Designing a minibinder against a 4Fe-4S ferredoxin-type protein

This site asks one small protein to handle several kinds of chemistry at once: a strand with backbone groups available for hydrogen bonding, aromatic rings beside it, a loop that mixes acidic and hydrophobic residues, and a stretch rich in arginine and lysine. The target is a 4Fe-4S ferredoxin-type domain-containing protein, and the binder has 86 residues. All structures and outcomes here are computed predictions, not measurements.

Target sequence: MQAFYGFKDGSGEWFVIIDADKCNGCGKCVKVCPGYALEVGEDEFDPLSEKHLARVKEGERKKIRYTCAPCQPGYGEELPPCVAACEPRAISHSEAWRQSYAKK

Starting binder: GPNENFMIFYDEELGKAFVVIGINGEPFLIEPEEGGRYVMRRASREEVREAARIRIAQLRSMLPRASRRQRRRIERMIAEAERIAQ

The predicted pose of the binder on its target:
Amino acid sequence: MQAFYGFKDGSGEWFVIIDADKCNGCGKCVKVCPGYALEVGEDEFDPLSEKHLARVKEGERKKIRYTCAPCQPGYGEELPPCVAACEPRAISHSEAWRQSYAKK
Amino acid sequence: GPNENFMIFYDEELGKAFVVIGINGEPFLIEPEEGGRYVMRRASREEVREAARIRIAQLRSMLPRASRRQRRRIERMIAEAERIAQ
Repeated sequence: MQAFYGFKDGSGEWFVIIDADKCNGCGKCVKVCPGYALEVGEDEFDPLSEKHLARVKEGERKKIRYTCAPCQPGYGEELPPCVAACEPRAISHSEAWRQSYAKK
Repeated sequence: GPNENFMIFYDEELGKAFVVIGINGEPFLIEPEEGGRYVMRRASREEVREAARIRIAQLRSMLPRASRRQRRRIERMIAEAERIAQ
């Protein structure tokens, strides 16, 4: 089960993608996010699960264009901090976003 | 429409993603394409209602196995999805 958070504009689809099957709930992505966009919480996909998962905070979901802007192409690290910190590789980006940092 | 945040699940049995993201108050669906890409398109009101109805059915099927705490949570999730399905 994958969760998609983001937006679409004239240049493409800009998603943060969190794979609930890979996520171990460690919270490293929360600590490194410069926009404080992430949290660990109860499984929103399977309410019978006791698993805790990374997710975008409810209040940030409609503002991802602005909250994640520092990690879009141009400046900073080649790999967004949340992706870099995620040992199980549960966090990824849509192709347009990946293209933006893969060119470097 | 109201400015709401939605997240609806990929359902492998239906072969499509039901992820509705409120962007400027408009719902969107995310669909897989060949080659492992995902595309986003605007969801119709009927598509959002149908996704909510499918989710209600899934949630109701979980109730017999739910603990008392889980049941309260599932019932809240059903009520929200019922509001969306209207």

At the start, the binder's strands meet the target's N-terminal region, while its two helices rest against the target's segment from E42 to E50. Each step mutates the template, meaning the best design so far, and mutations are kept only if they improve on it.

Step 1 is N3Q/N5H/I21P/M40A, and this form is predicted to grip the target more tightly. On the binder's first strand, N5 reaches only target K62, whereas the larger H5 ring lies against target F7, K62, K63 and I64. On the fourth strand, A40 gives up methionine's packing but keeps a backbone hydrogen bond to target K8 and adds one to E13. Loop positions 3 and 21 make no lasting contact. Histidine is a plausible contributor, though its share is not isolated. All four mutations enter the template.

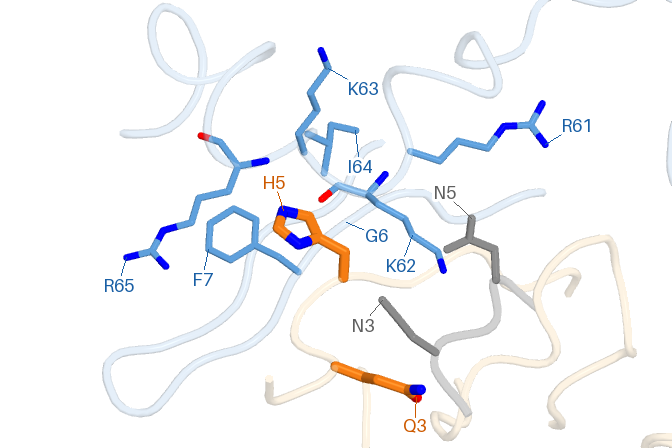
N5H and N3Q near target F7 and R61 to R65, with old side chains in gray (overlaid on the new pose), new ones in orange and target residues in blue. Only one of the repeated predictions is pictured each time, with dashes for its possible hydrogen bonds; the text follows the consensus of the predictions, so the two can differ.

Step 2, L59P/R69D/R73N, is predicted to engage the target far less strongly than the template. In the template's helices, L59 and R73 lean on target P47, and R69 forms a salt bridge with target E42. The variant cannot be placed reliably, so its contacts are unknown. Proline may distort the first helix, and aspartate may repel E42.

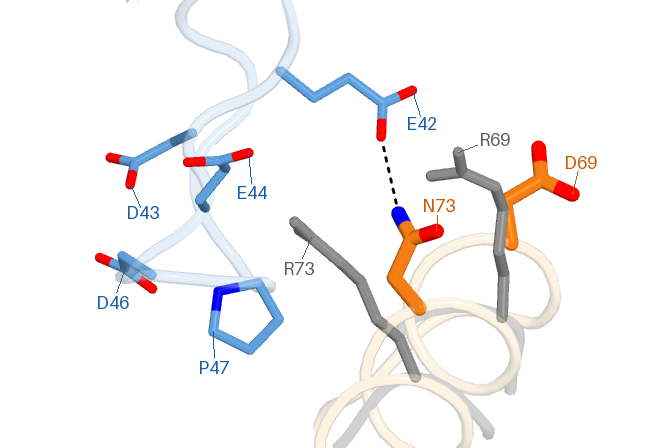
R73N and R69D, with target E42, D43, E44, D46 and P47.

In step 3, E12L/R37K/A66M, computed recognition of the target is much poorer. On the fourth strand, K37 loses arginine's contact with target E95, and loop residue 12 stops grazing target Q2. In another loop, M66 settles against target L48, but binder R65 and Q70 cease to pack there. The new contact may come at its neighbours' expense.

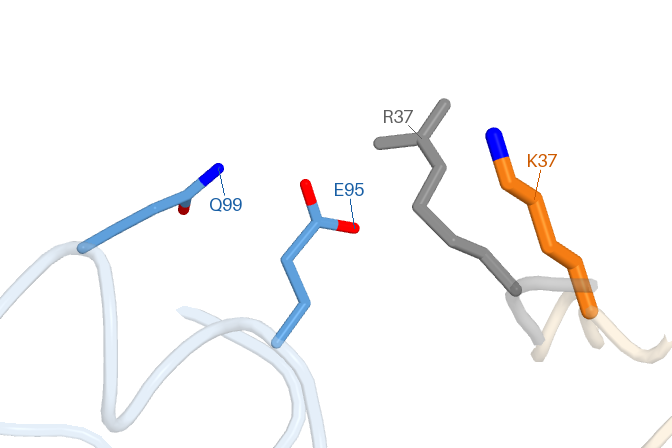
R37K, with target E95 and Q99.

Under E4A/Q58N/M62Y, step 4, modelled binding is worse. In the first helix, Y62 adds target D46 to methionine's contacts with P47 and L48, but N58 loses a faint touch on target F45, and binder R55 stops packing on that ring. On the first strand, A4 lacks the backbone hydrogen bond that E4 makes with target K8. These losses may outweigh the tyrosine's wider reach.

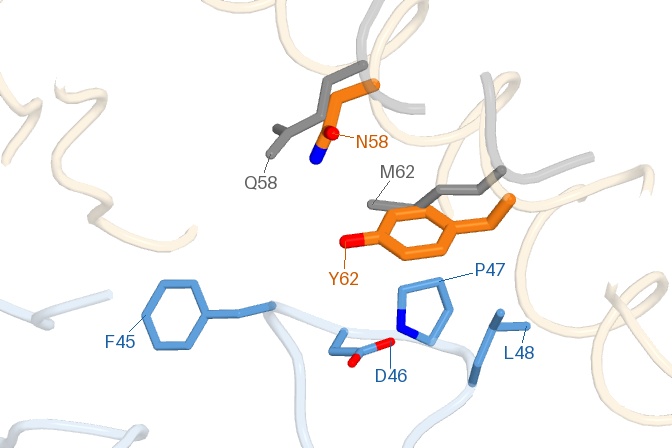
M62Y and Q58N, with target F45, D46, P47 and L48.

Step 5, H5T/R37P/E50A, gives a binder expected to hold the target less tightly. Threonine merely brushes target R61, in place of histidine's broad contact around K62. Binder P37 trades target E95 for W97 and puts a residue without a backbone NH into a strand. Helix position 50 stays clear of the target. Either strand mutation could explain the decline.

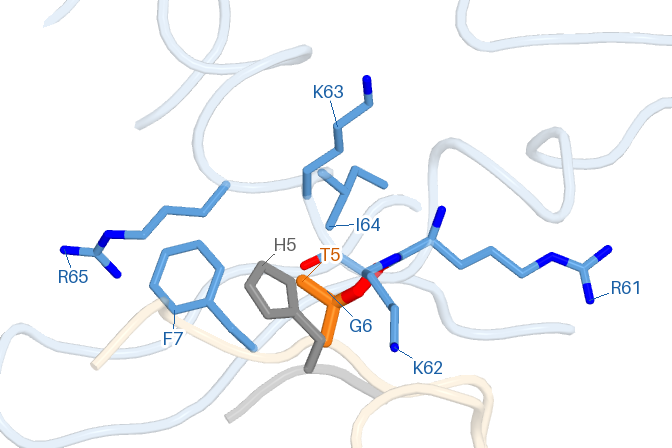
H5T, with target G6, F7 and R61 to R65.

Step 6, M7F/I8A/G25L, engages the target more strongly in the prediction. On the first strand, binder F7 keeps methionine's contacts with target Y5 and R61 and also reaches E44, while A8 preserves the backbone pairing with target F4. In a loop, L25 supplies a side chain where glycine has none and meets target R61 and K62, whose long carbon chains offer nonpolar surface despite their charged tips. Binder Q3 now also contacts target R65 and Y66. The credit cannot be divided, and all three mutations are carried forward.

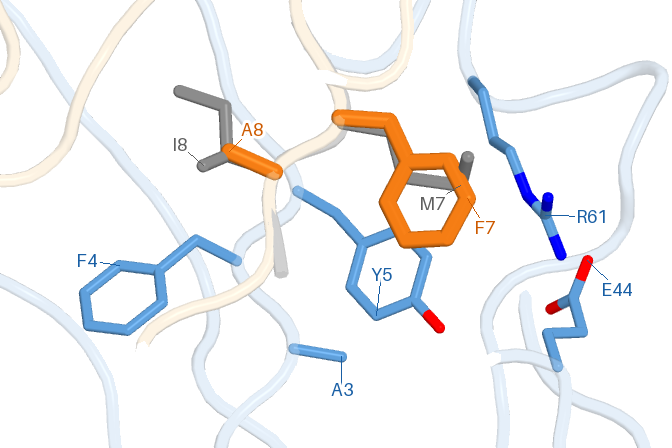
M7F and I8A, with target A3, F4, Y5, E44 and R61.

In step 7, F7E, predicted recognition is poorer than in the new template. Glutamate still lies against target Y5 and even forms a salt bridge with R61, but it brings negative charge close to target E44. Repulsion and the cost of burying a charge probably exceed the gain. A neutral ring can sit between opposite charges without either penalty.

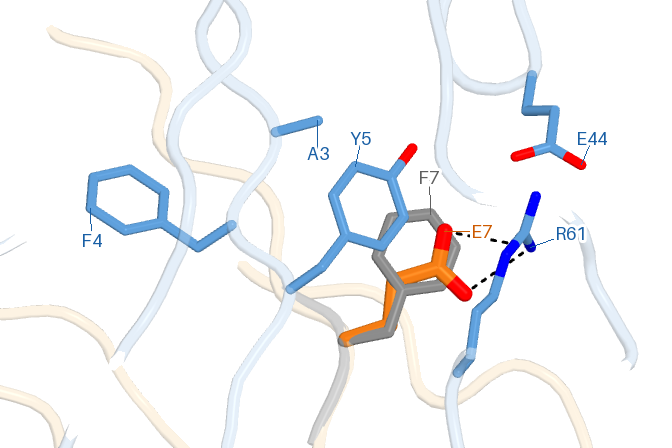
F7E, with target Y5, E44 and R61.

Under R55G, step 8, computed binding is far worse. From the first helix, R55 packs against target F45 and hydrogen bonds to its backbone. Glycine does neither, and binder Q58 loses its contact with F45 too. This single mutation marks R55 as important, probably as an anchor for the target loop, although glycine may also loosen the helix.

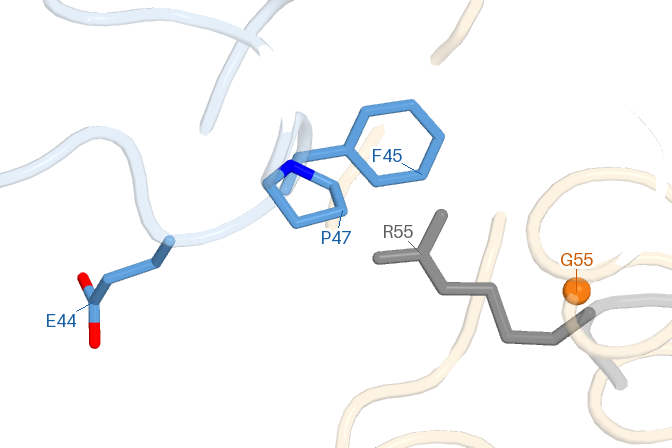
R55G, with target E44, F45 and P47.

Step 9 is Q3M/D11V/A40K, a form predicted to grip much less tightly. M3 keeps glutamine's packing but lacks its hydrogen bond to target Y66. At the end of the first strand, V11 loses contact with target M1. K40 only skims target K8 and E13, where alanine makes backbone hydrogen bonds. Side chains can apparently disturb even those bonds in which they take no part.

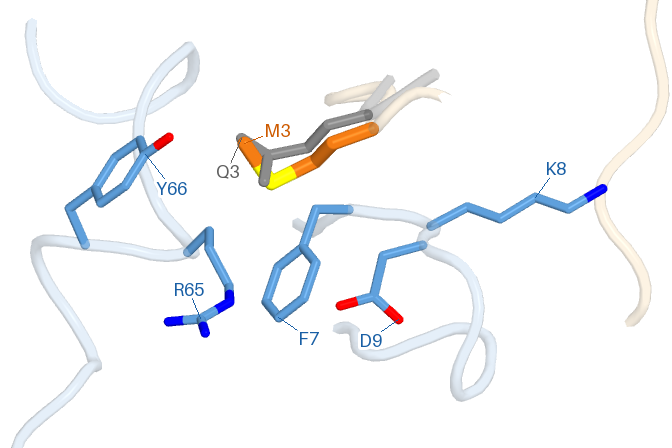
Q3M, with target D9, R65 and Y66.

Step 10, F6V/R73K/I74M, is modelled as engaging the target less strongly. On the first strand, V6 retains the backbone pairing with target G6 and touches target F7 and F15, but no longer covers G6 as the ring does. In the second helix, K73 keeps a salt bridge to target E42 but lacks arginine's hydrogen bond to the D43 backbone and its packing on P47. M74 adds contact with target L48, without rescuing the variant. Conserving a charge need not conserve a residue's other roles.

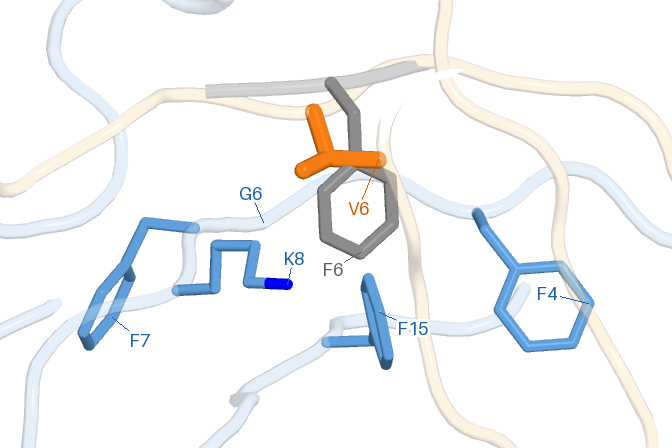
F6V, with target G6, F7 and F15.

In step 11, F28Y, predicted recognition improves. This third-strand position rests against target K8 with either ring, and no new hydrogen bond appears. A hydroxyl may suit the polar surroundings of a lysine, but the contacts do not explain the gain. Y28 joins the template.

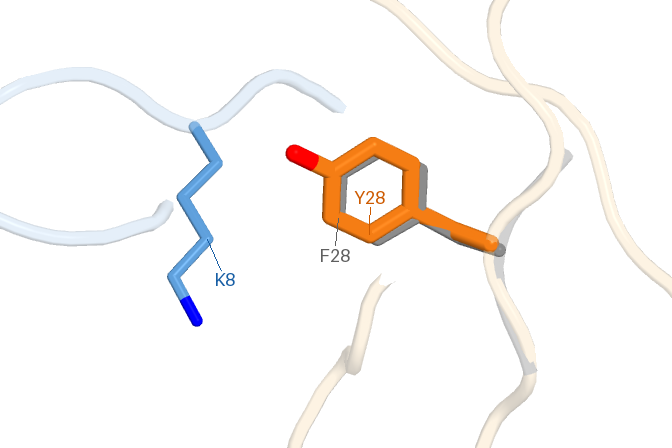
F28Y, with target K8.

Under P2Q/F6L/F9W, step 12, binding is expected to be far worse. Position 2 remains marginal, and on the first strand W9 meets the same target residues as phenylalanine: M1, A3, E44 and F45. L6 keeps its backbone pairing and its contact with target F15, but no longer packs against target G6 or F7. Together with step 10, this suggests a preference for a flat ring over the space that glycine leaves open, though neither step changes position 6 alone.

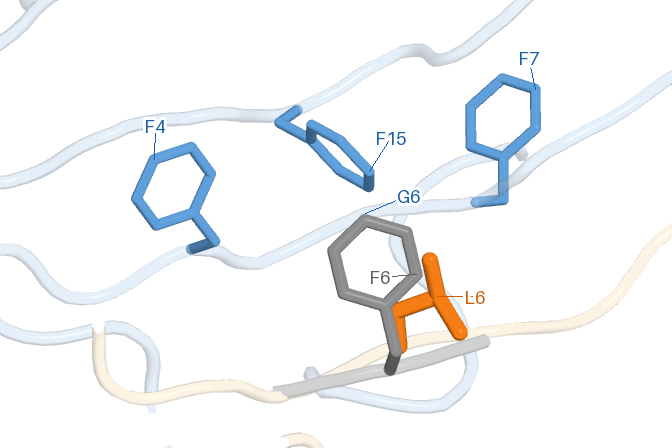
F6L, with target F4, G6, F7 and F15.

Step 13, H5I/D11L/L25I, has a much looser predicted grip. I5 retains only target K62 among histidine's partners and loses the hydrogen bond to the target's I64 backbone. L11 shifts from target M1 to F45, and I25 falls away from target R61 and K62. Isoleucine is as large as leucine but branches nearer the backbone, which may spoil the fit at 25.

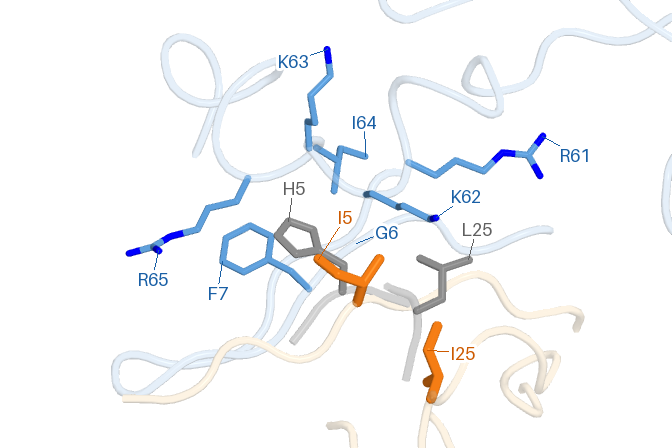
H5I and L25I, with target F7 and R61 to R65.

Step 14, Q3N, is computed to engage the target less strongly. This return to the starting residue keeps the hydrogen bond to target Y66 and the contact with target R65, but loses packing against D9 and Y66. Both side chains end in an amide, so glutamine's extra methylene probably supplies useful reach.

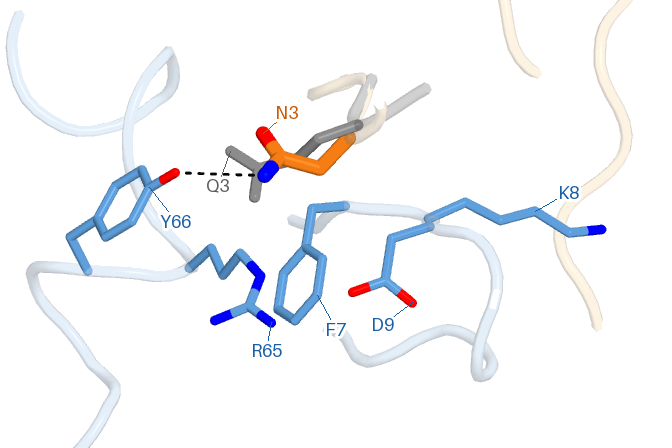
Q3N, with target D9, R65 and Y66.

In step 15, H5T alone, modelled recognition is poorer. Threonine touches target F7 and K62 but misses K63 and I64, including the backbone hydrogen bond, and binder Q3 stops packing against target Y66. This isolates a cost that step 5 could only suggest. Histidine seems to suit the spot by combining a broad face with polar atoms.

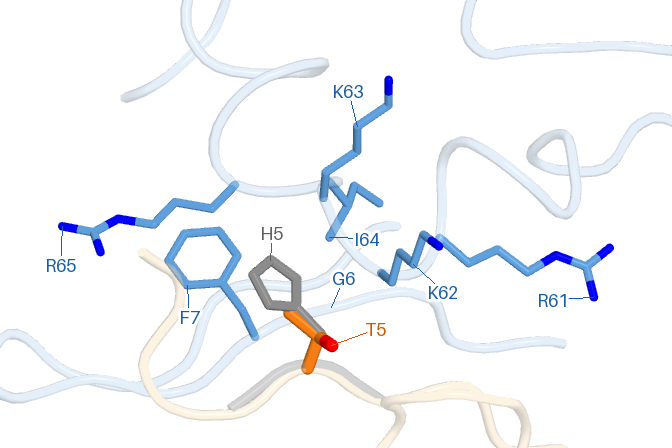
H5T, with target F7, K62, K63 and I64.

Under P2G/A8L/M77W, step 16, predicted binding is much worse. In the second helix, W77 extends beyond target P47 to E44 and F45, and L8 adds packing against target F4. However, G2 loses proline's light touch on the target, binder Q3 leaves target D9, and H5 loses its hydrogen bond to target I64. The added bulk may shift the binder, or glycine may slacken its N-terminus.

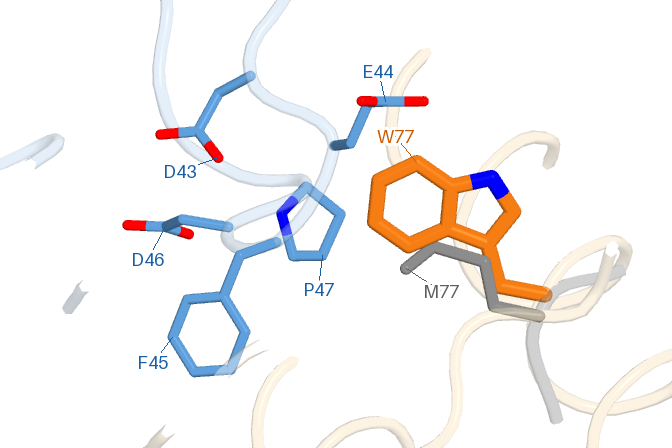
M77W, with target E44, F45 and P47.

Step 17, H5T/F7Y/A40F/R55K, is predicted to hold the target far less tightly. Y7 makes a hydrogen bond to target E44, but T5 again covers less than histidine. F40 packs against target E13 and F15 while losing alanine's backbone hydrogen bonds, and K55 scarcely reaches target F45. The losses at 5 and 55 agree with the earlier single mutations, so tyrosine's own effect remains unknown.

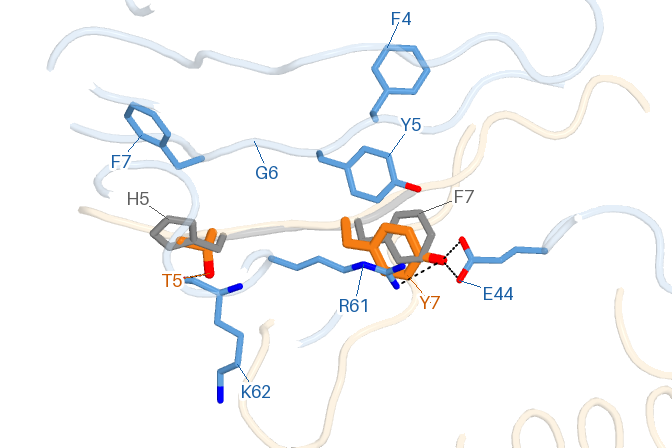
H5T and F7Y, with target Y5, F7, E44, R61 and K62.

The best design is the template from step 11, which carries N3Q/N5H/M7F/I8A/I21P/G25L/F28Y/M40A. It is predicted to bind far better than the starting binder, and its interface is modelled with confidence.

Final binder: GPQEHFFAFYDEELGKAFVVPGINLEPYLIEPEEGGRYVARRASREEVREAARIRIAQLRSMLPRASRRQRRRIERMIAEAERIAQ

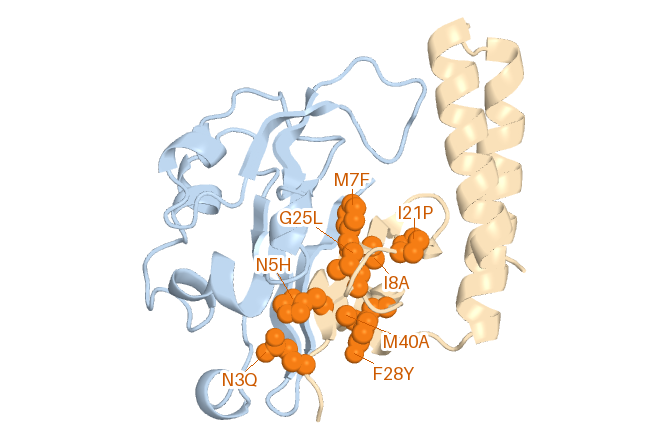
The whole final complex, with the target in pale blue, the binder in pale orange and side chains that differ from the start as orange spheres.

The predictions favor a binder whose first strand pairs with the target backbone, binder positions 4, 6, 8 and 10 facing target K8, G6, F4 and Q2. Single mutations support glutamine's long amide at 3, histidine's polar ring at 5, a neutral ring over an acid at 7, and tyrosine at 28. Combined mutations point less firmly to phenylalanine at 6, leucine at 25 and alanine at 8 and 40. On the helices, the clearest preference is for arginine at 55, against target F45. Nearby, binder L59, M62, I74 and M77 give target P47 a hydrophobic surround, while R69 and R73 pair with target E42.

The same predictions argue against placing negative charge beside target E44 or shortening the side chains at binder positions 3, 5 and 55. More tentatively, they discourage proline within helices or strands, and added bulk that gains local packing at the cost of existing hydrogen bonds.